Designing a minibinder against a DUF596 protein

The target is a DUF596 domain-containing protein from Pseudomonadota, and the sequence shown may be one domain of it.

Target sequence: MIYISEKVKKEMLETSKNLWLSALFSAVSSYCVGINFEQHKEIFFQLIKEALDADLIKFIPPNGIWYEGYDIWDVSSDEIVAYLRDNFPKDATDELDEDVNLYFYITAPAVLWRQDDGSYYGS

The binder is a minibinder of 68 residues.

Starting sequence: GRLIWAVINELMAEVRGPIALFREIFVRIAAAKSEAEKAALLEELKRLVEAEKERGGSPPPPYYRRNQ

Co-folded model of the target and the binder:
């Protein structure tokens, strides 16, 4: 596993704040030069786990309704990460894979970013 | 195929707002059977993104729940 400083992890999260989930995935490849796709995924899920544990993000439940208000997916961070891993396309080898892009744009539950007032902003 | 996703990713990098506004067109792109249909849908996506950018981005979602 490639060592990643707390400063770099914070920068990846800050640059992705208030964007949808794929922006964080892209931030990993931008900051962690030379990693392979398996390392890319591993770092991505590690960042999600840490962000959930630090209350920087939440998710809506799978199949949640955006326009009528958000339910917060009220399960453990381990359960959320397991779901995201299990639904990530397993045969993909890079960021331009069609199934990976469809995962981020269609199937993945929306990420919610914590705001300074304690509310969450959806992407 | 793969080039279209690079173009889509570049286009979407400038959007601030709920991705749900674009979900239907992504479903249509995924279902498209020809490169001509995908190209037409990409042009439609470009128009939708420009309209969203002209609104100055989306306001906060009107129906989000507070974290407790």

The site on the target combines a helical face, bearing Glu98, Asn101, Leu102, Tyr105 and Ile106, with loops that supply Leu19, Trp20, Trp66, Asp94, Leu96 and Tyr121. Much of it is aromatic or aliphatic, with an acidic patch at Asp94 and Glu98. The starting binder meets it mainly with its first two helices and the loop connecting them.

All structures and binding outcomes here come from computation rather than experiment. Mutations are always in the binder, and each variant is compared with the parent sequence, meaning the best design so far.

Problem 1. If F22L is the only difference from the parent sequence, does binding stay the same?

Solution. No, predicted binding increases greatly. In the binder's second helix, Phe22 has no stable partner, whereas Leu22 rests against target Trp20. The binder repositions, and its connecting loop gains backbone hydrogen bonds from Arg16 to target Trp20 and from Gly17 to target Asn18, while its Pro18 meets target Ala110. The smaller leucine probably fits better beside the indole ring and lets the loop settle. F22L is carried forward.

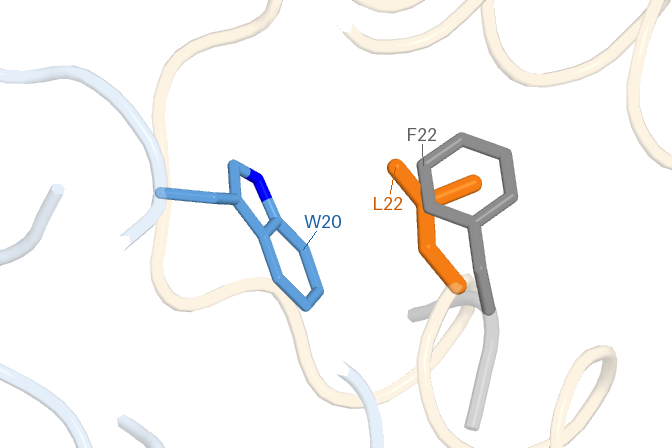
F22L beside target Trp20, with the old side chain in gray, the new one in orange and the target's residues in blue. In every panel, a dashed line is a polar contact in that particular model; the text counts only contacts that most of the models share.

Problem 2. Is there cause for concern about binding with A6V+R23K+F26L?

Solution. Yes, binding is predicted to worsen. Binder Val6 gains packing against target Leu96, and binder Lys23 preserves the arginine's contacts. Binder Leu26, however, loses the phenylalanine's reach to target Trp20, and in the shifted pose binder Ile8 leaves target Tyr105. Thinner hydrophobic packing may be the cost, though no mutation is isolated.

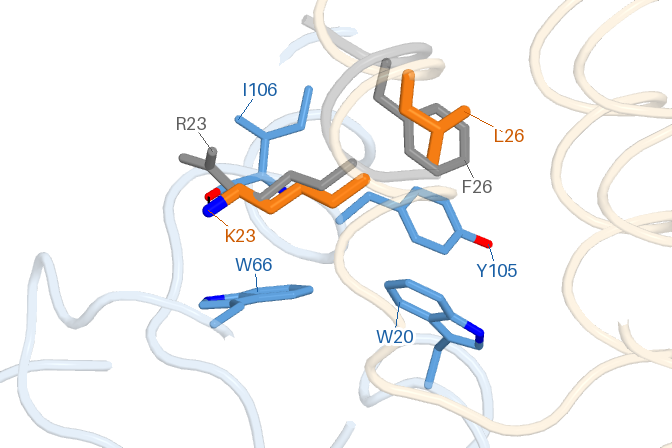
R23K+F26L with target Trp20, Trp66, Tyr105 and Ile106.

Problem 3. Does the R16G variant improve binding to the target?

Solution. No, it is a predicted regression. Binder Gly16 keeps the backbone hydrogen bond to target Trp20, and new contacts even appear elsewhere, so the contacts do not explain the loss. One possibility is that glycine makes the connecting loop too flexible.

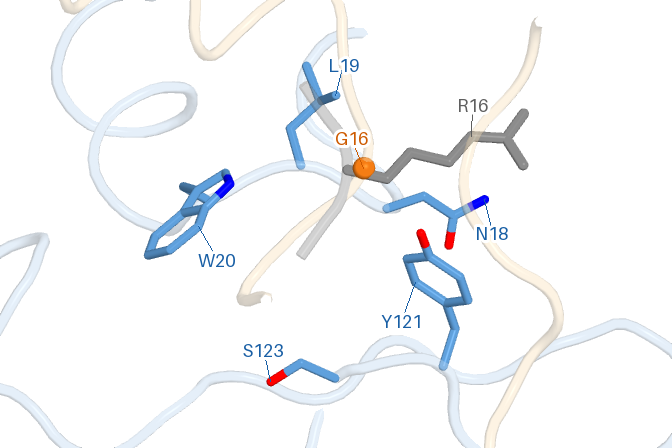
R16G with target Asn18, Leu19, Trp20 and Tyr121.

Problem 4. Does R16K+P18Y+R65F help, hurt or make no difference?

Solution. It hurts predicted binding. Binder Lys16 lies against target Asn18 and Leu19 but lacks the backbone bond to target Trp20. Binder Tyr18 gives up the proline's packing with target Trp66 and Ala110. In the binder's tail, Phe65 finds target Tyr70, which apparently cannot offset the disturbed connecting loop.

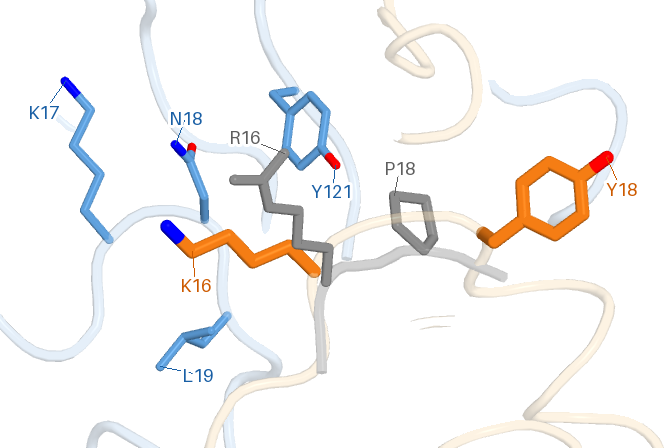
R16K+P18Y with target Lys17, Asn18, Leu19 and Tyr121, the old binder overlaid on the new pose.

Problem 5. With R16G+L22E+R66H as the only changes, does binding remain the same?

Solution. No, it is expected to decrease. Binder Glu22 loses the leucine's contact with target Trp20, whose ring is a poor partner for a carboxylate. The pose moves, and the backbone bonds from binder positions 16 and 17 disappear, although binder His66 reaches target Ser119. Since R16G is unfavorable alone, the blame cannot be pinned on L22E.

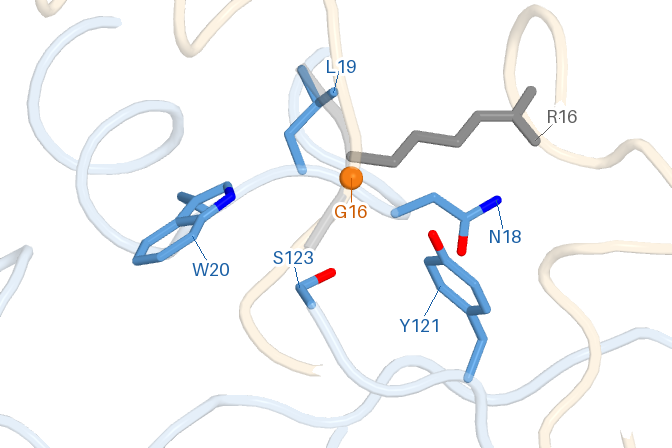
R16G with target Asn18, Trp20, Tyr121 and Ser123.

Problem 6. Should we worry about what E14W+R16N+A30L does to binding?

Solution. Yes, predicted binding is far worse. Binder Trp14 has no lasting contact where glutamate grazes target Leu19, and binder Asn16 keeps the backbone bond to target Trp20. Binder Leu30 spreads from target Leu102 onto Glu98 and Ile106, while binder Trp5 loses target Leu102. The larger residue may crowd Trp5, but removing the arginine could matter too.

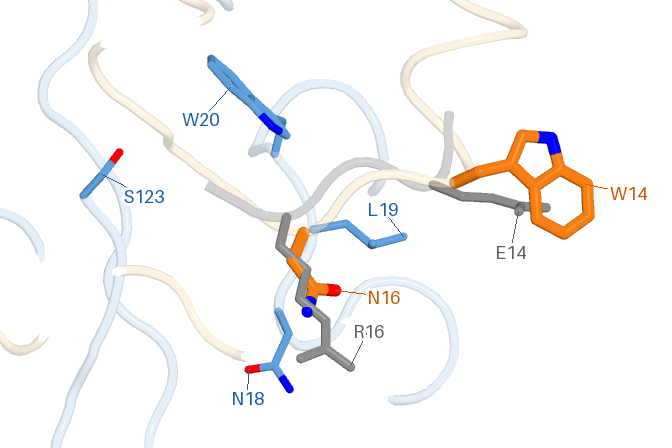
E14W+R16N with target Asn18, Leu19, Trp20 and Ser123.

Problem 7. Is the E14M+F26V+Y63H variant an improvement?

Solution. No, modelled binding weakens. Binder Val26 still meets target Tyr105 and Ile106 but not Trp20. Binder His63 loses the tyrosine's contact with target Gly122, and binder Met14 has no stable partner. As the binder shifts, its Trp5 and Ala30 leave target Tyr105 and Leu102, respectively. Valine may be too small for this hydrophobic face, though its effect is not isolated.

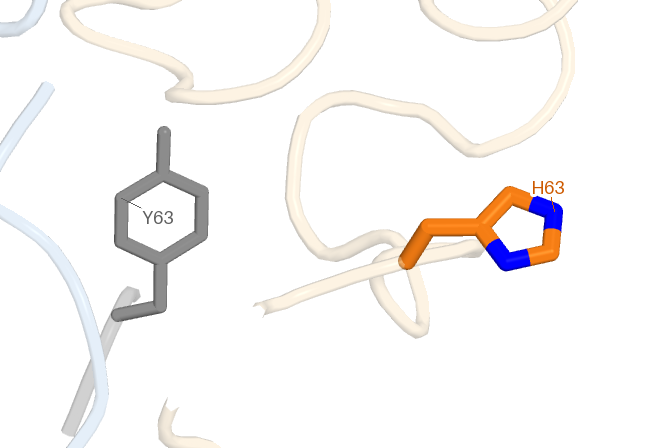
Y63H, the old binder overlaid on the new pose, with no target residue near enough to draw.

Problem 8. How does R2H+I19Y+R23Y rate: helpful, harmful or neutral?

Solution. Harmful, by prediction. Binder His2 stays against target Leu96 but loses the salt bridge to target Asp94, as expected of a shorter, mostly uncharged side chain. Binder Tyr23 still touches target Ile106, but lacks the arginine's hydrogen bond to that backbone and its packing with target Trp66. Binder position 19 remains marginal. Either lost arginine could account for the decline.

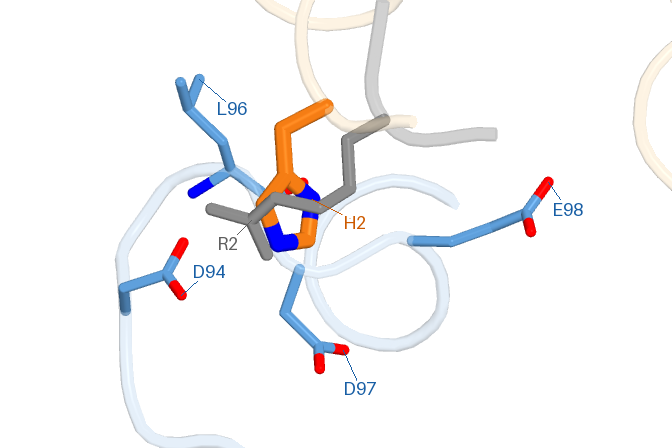
R2H with target Asp94, Leu96, Asp97 and Glu98.

Problem 9. If the parent sequence acquires only I19N+L21P+R66H, is binding unchanged?

Solution. No, it is predicted to increase. Binder position 19 only brushes the target before and after, and positions 21 and 66 have no stable partners. The pose adjusts, bringing binder Pro18 against target Tyr70, while binder Ala30 and Tyr63 lose contacts. Proline near the start of the second helix may shape the adjoining loop, but the contacts give no clear explanation. All three mutations are carried forward.

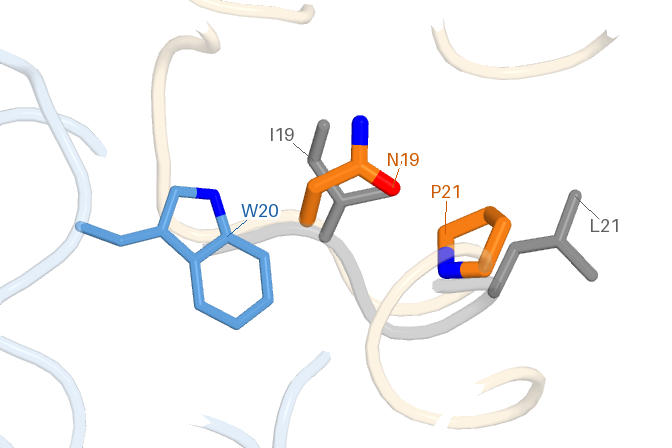
I19N+L21P with target Trp20.

Problem 10. Is R16A+P60A+P62S a reason for concern about binding?

Solution. Yes, computed binding worsens. Binder Ala16 keeps the backbone bond to target Trp20 and touches target Tyr121, but binder Ala60 loses the proline's packing with that tyrosine. Binder Ser62, like the proline it replaces, makes no lasting contact. Removing two prolines may loosen the tail, an effect inseparable here from the loss of arginine.

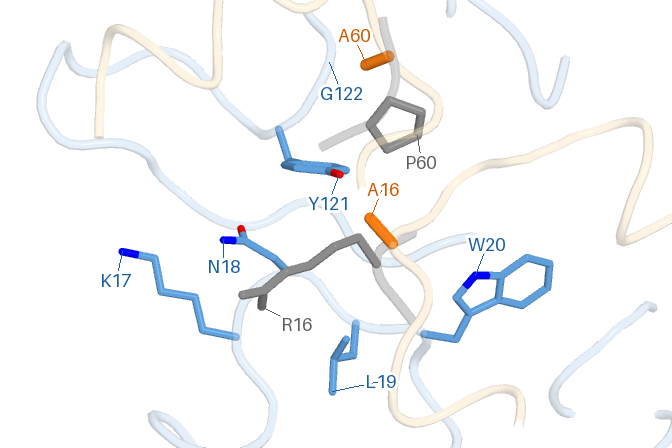
R16A+P60A with target Asn18, Trp20, Tyr121 and Gly122.

Problem 11. Does R16G improve binding in the current parent sequence?

Solution. No, it is a large predicted regression. The backbone bond to target Trp20 again survives, but the binder shifts. Its Pro18 leaves target Tyr70 and Leu112, and its Ala6 leaves target Leu96, although its Ala30 regains target Leu102. This single mutation suggests that arginine helps hold the loop where its neighbors can pack.

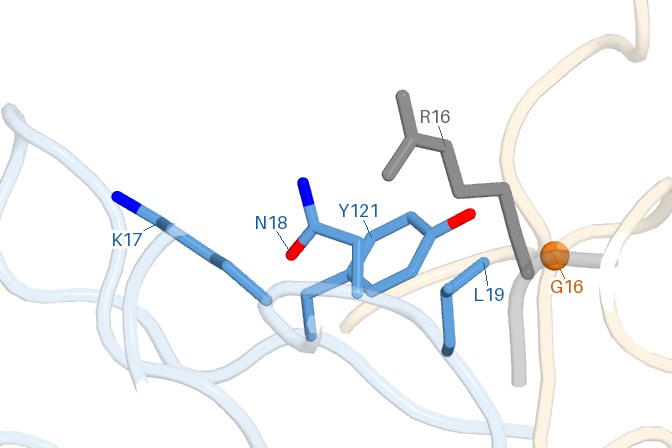
R16G with target Lys17, Asn18, Leu19 and Tyr121.

Problem 12. Does V15L+R16Y+A20V help, hurt or leave binding alone?

Solution. It hurts predicted binding badly. Binder Tyr16 leans on target Asn18 and Leu19 without the backbone bond to target Trp20. Binder Val20 only skims target Trp66, where alanine packs, and binder position 15 stays peripheral. Binder Pro18 trades target Tyr70 and Leu112 for Trp20. Together, the bulkier residues probably unseat the loop.

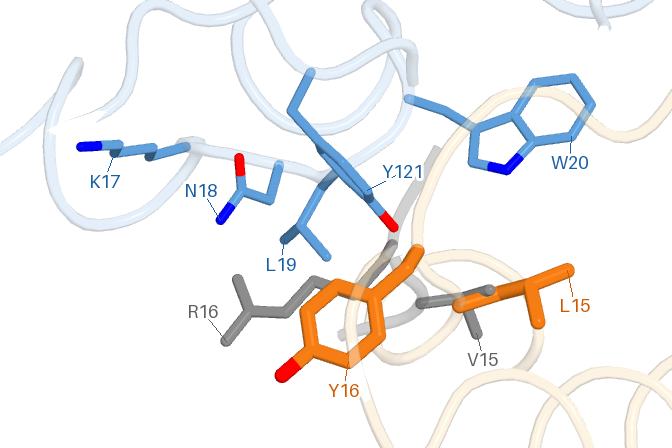
V15L+R16Y with target Asn18, Leu19, Trp20 and Tyr121.

Problem 13. If A39Q is the sole change, does binding remain the same?

Solution. Yes, it is predicted to stay about the same. Position 39 lies in the binder's third helix, where neither alanine nor glutamine holds a contact with the target. The parent sequence is retained.

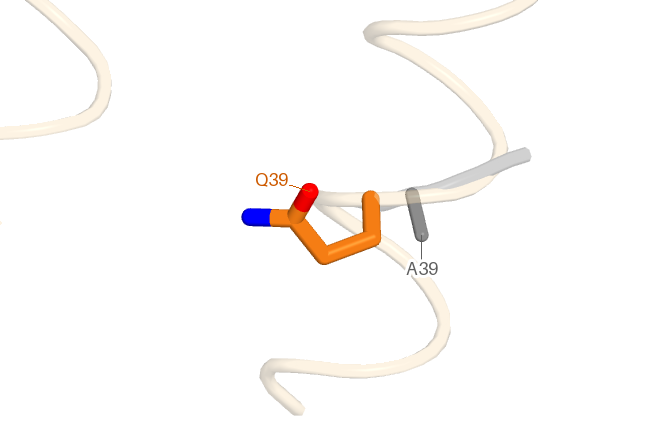
A39Q, with no target residue near enough to draw.

Problem 14. Should we worry about what G1S+A13K+E14Q does to binding?

Solution. No, binding is predicted to improve. Binder position 1 has no stable contact either way. In the binder's first helix, Lys13 brushes target Ala23 and Ser26 as well as Leu19, while Gln14 drops a faint contact with target Leu19. In the new pose, binder Arg16 hydrogen bonds to target Gln115 and lies against target Tyr121. Binder Ala30 recovers target Leu102, though binder Ala6 and Phe26 leave target Leu96 and Trp20. The added net positive charge may suit this acidic target, but no single mutation can be credited. All three are carried forward.

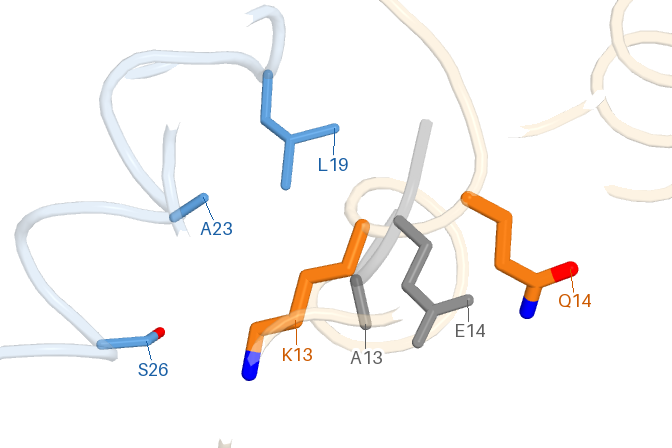
A13K+E14Q with target Leu19, Ala23 and Ser26.

Problem 15. Does the A20E+P62I+N67S variant represent an improvement?

Solution. No, it is a computed regression. Binder Glu20 only grazes target Trp66, suggesting that a charged side chain suits this aromatic surface less than alanine does. Binder Ile62 and Ser67 have no stable partners. The binder also loses the bond from its Arg16 to target Gln115 and the packing of its Pro18 with target Tyr70.

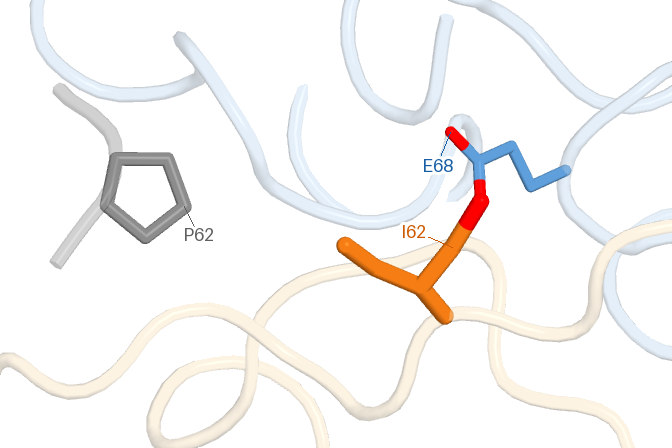
P62I with target Glu68, the old binder overlaid on the new pose.

Problem 16. Is P62I alone helpful, harmful or neutral?

Solution. Harmful to predicted binding. Binder Pro62 lightly touches target Thr15, whereas binder Ile62 packs against target Tyr70 and Gly122. Yet the binder shifts, its Arg16 loses the backbone bond to target Trp20, and its Pro18 moves from target Tyr70 and Leu112 to Trp20 and Val111. Changing the tail seems to disturb the connecting loop, so P62I may also contribute to the previous result.

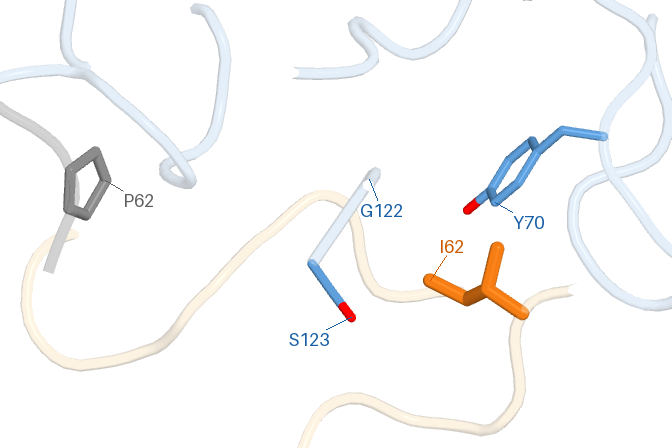
P62I with target Tyr70, Gly122 and Ser123, the old binder overlaid on the new pose.

Problem 17. With Y63R as the only difference, does binding stay the same?

Solution. Yes, modelled binding is about the same. Binder Tyr63 only skims target Thr15, and arginine finds no lasting partner, so little appears to be at stake. The parent sequence is retained.

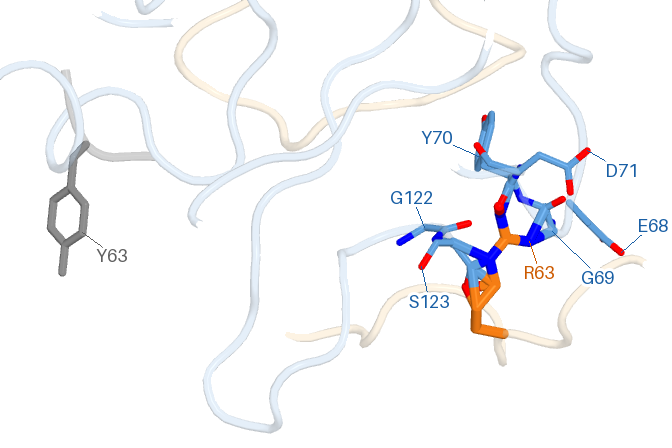
Y63R with target Glu68, Tyr70, Asp71 and Gly122, the old binder overlaid on the new pose.

The best design overall is the variant from Problem 14. It carries G1S+A13K+E14Q+I19N+L21P+F22L+R66H and has a confidently modelled interface, with predicted binding far better than that of the start.

Final sequence: SRLIWAVINELMKQVRGPNAPLREIFVRIAAAKSEAEKAALLEELKRLVEAEKERGGSPPPPYYRHNQ

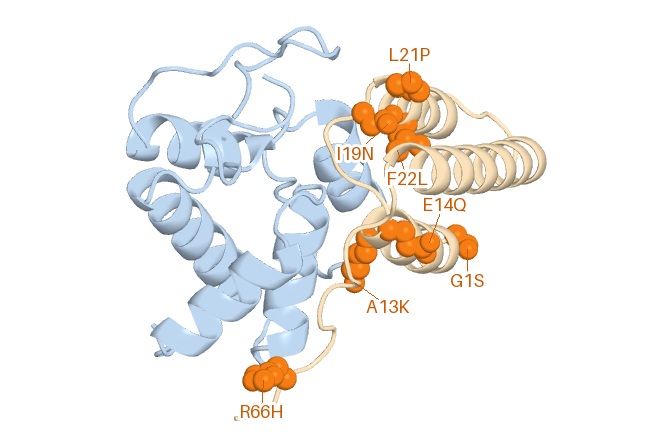
The whole final complex, with the target in pale blue, the binder in pale orange and side chains that differ from the start as orange spheres.

Against this target, the predictions favor a hydrophobic face edged with polar contacts. Binder Trp5, Ile8, Met12, Phe26, Val27 and Ala30 together cover target Leu102, Tyr105 and Ile106. Leucine at binder position 22, beside target Trp20, is the one gain traced to a single mutation. Around this face, binder Arg2 and Lys38 pair with target Asp94 and Glu98, binder Asn9 hydrogen bonds to target Asn101 and Tyr105, and binder Arg23 bonds to the backbone of target Ile106.

They also favor a well-seated connecting loop. Binder Arg16 and Gly17 make backbone bonds to target Trp20 and Asn18, the arginine also reaches target Gln115 and Tyr121, and binder Pro18 nests among target Trp66, Tyr70, Ala110 and Leu112.

The predictions argue most directly against glycine at binder position 16 and isoleucine at 62, and every variant that replaces Arg16 fares worse. Less certainly, because the mutations come in groups, they favor keeping the binder's alanines at 20 and 30, its arginines at 2 and 23, its proline at 18 and its large aromatic residue at 26, and avoiding an acidic side chain at 22.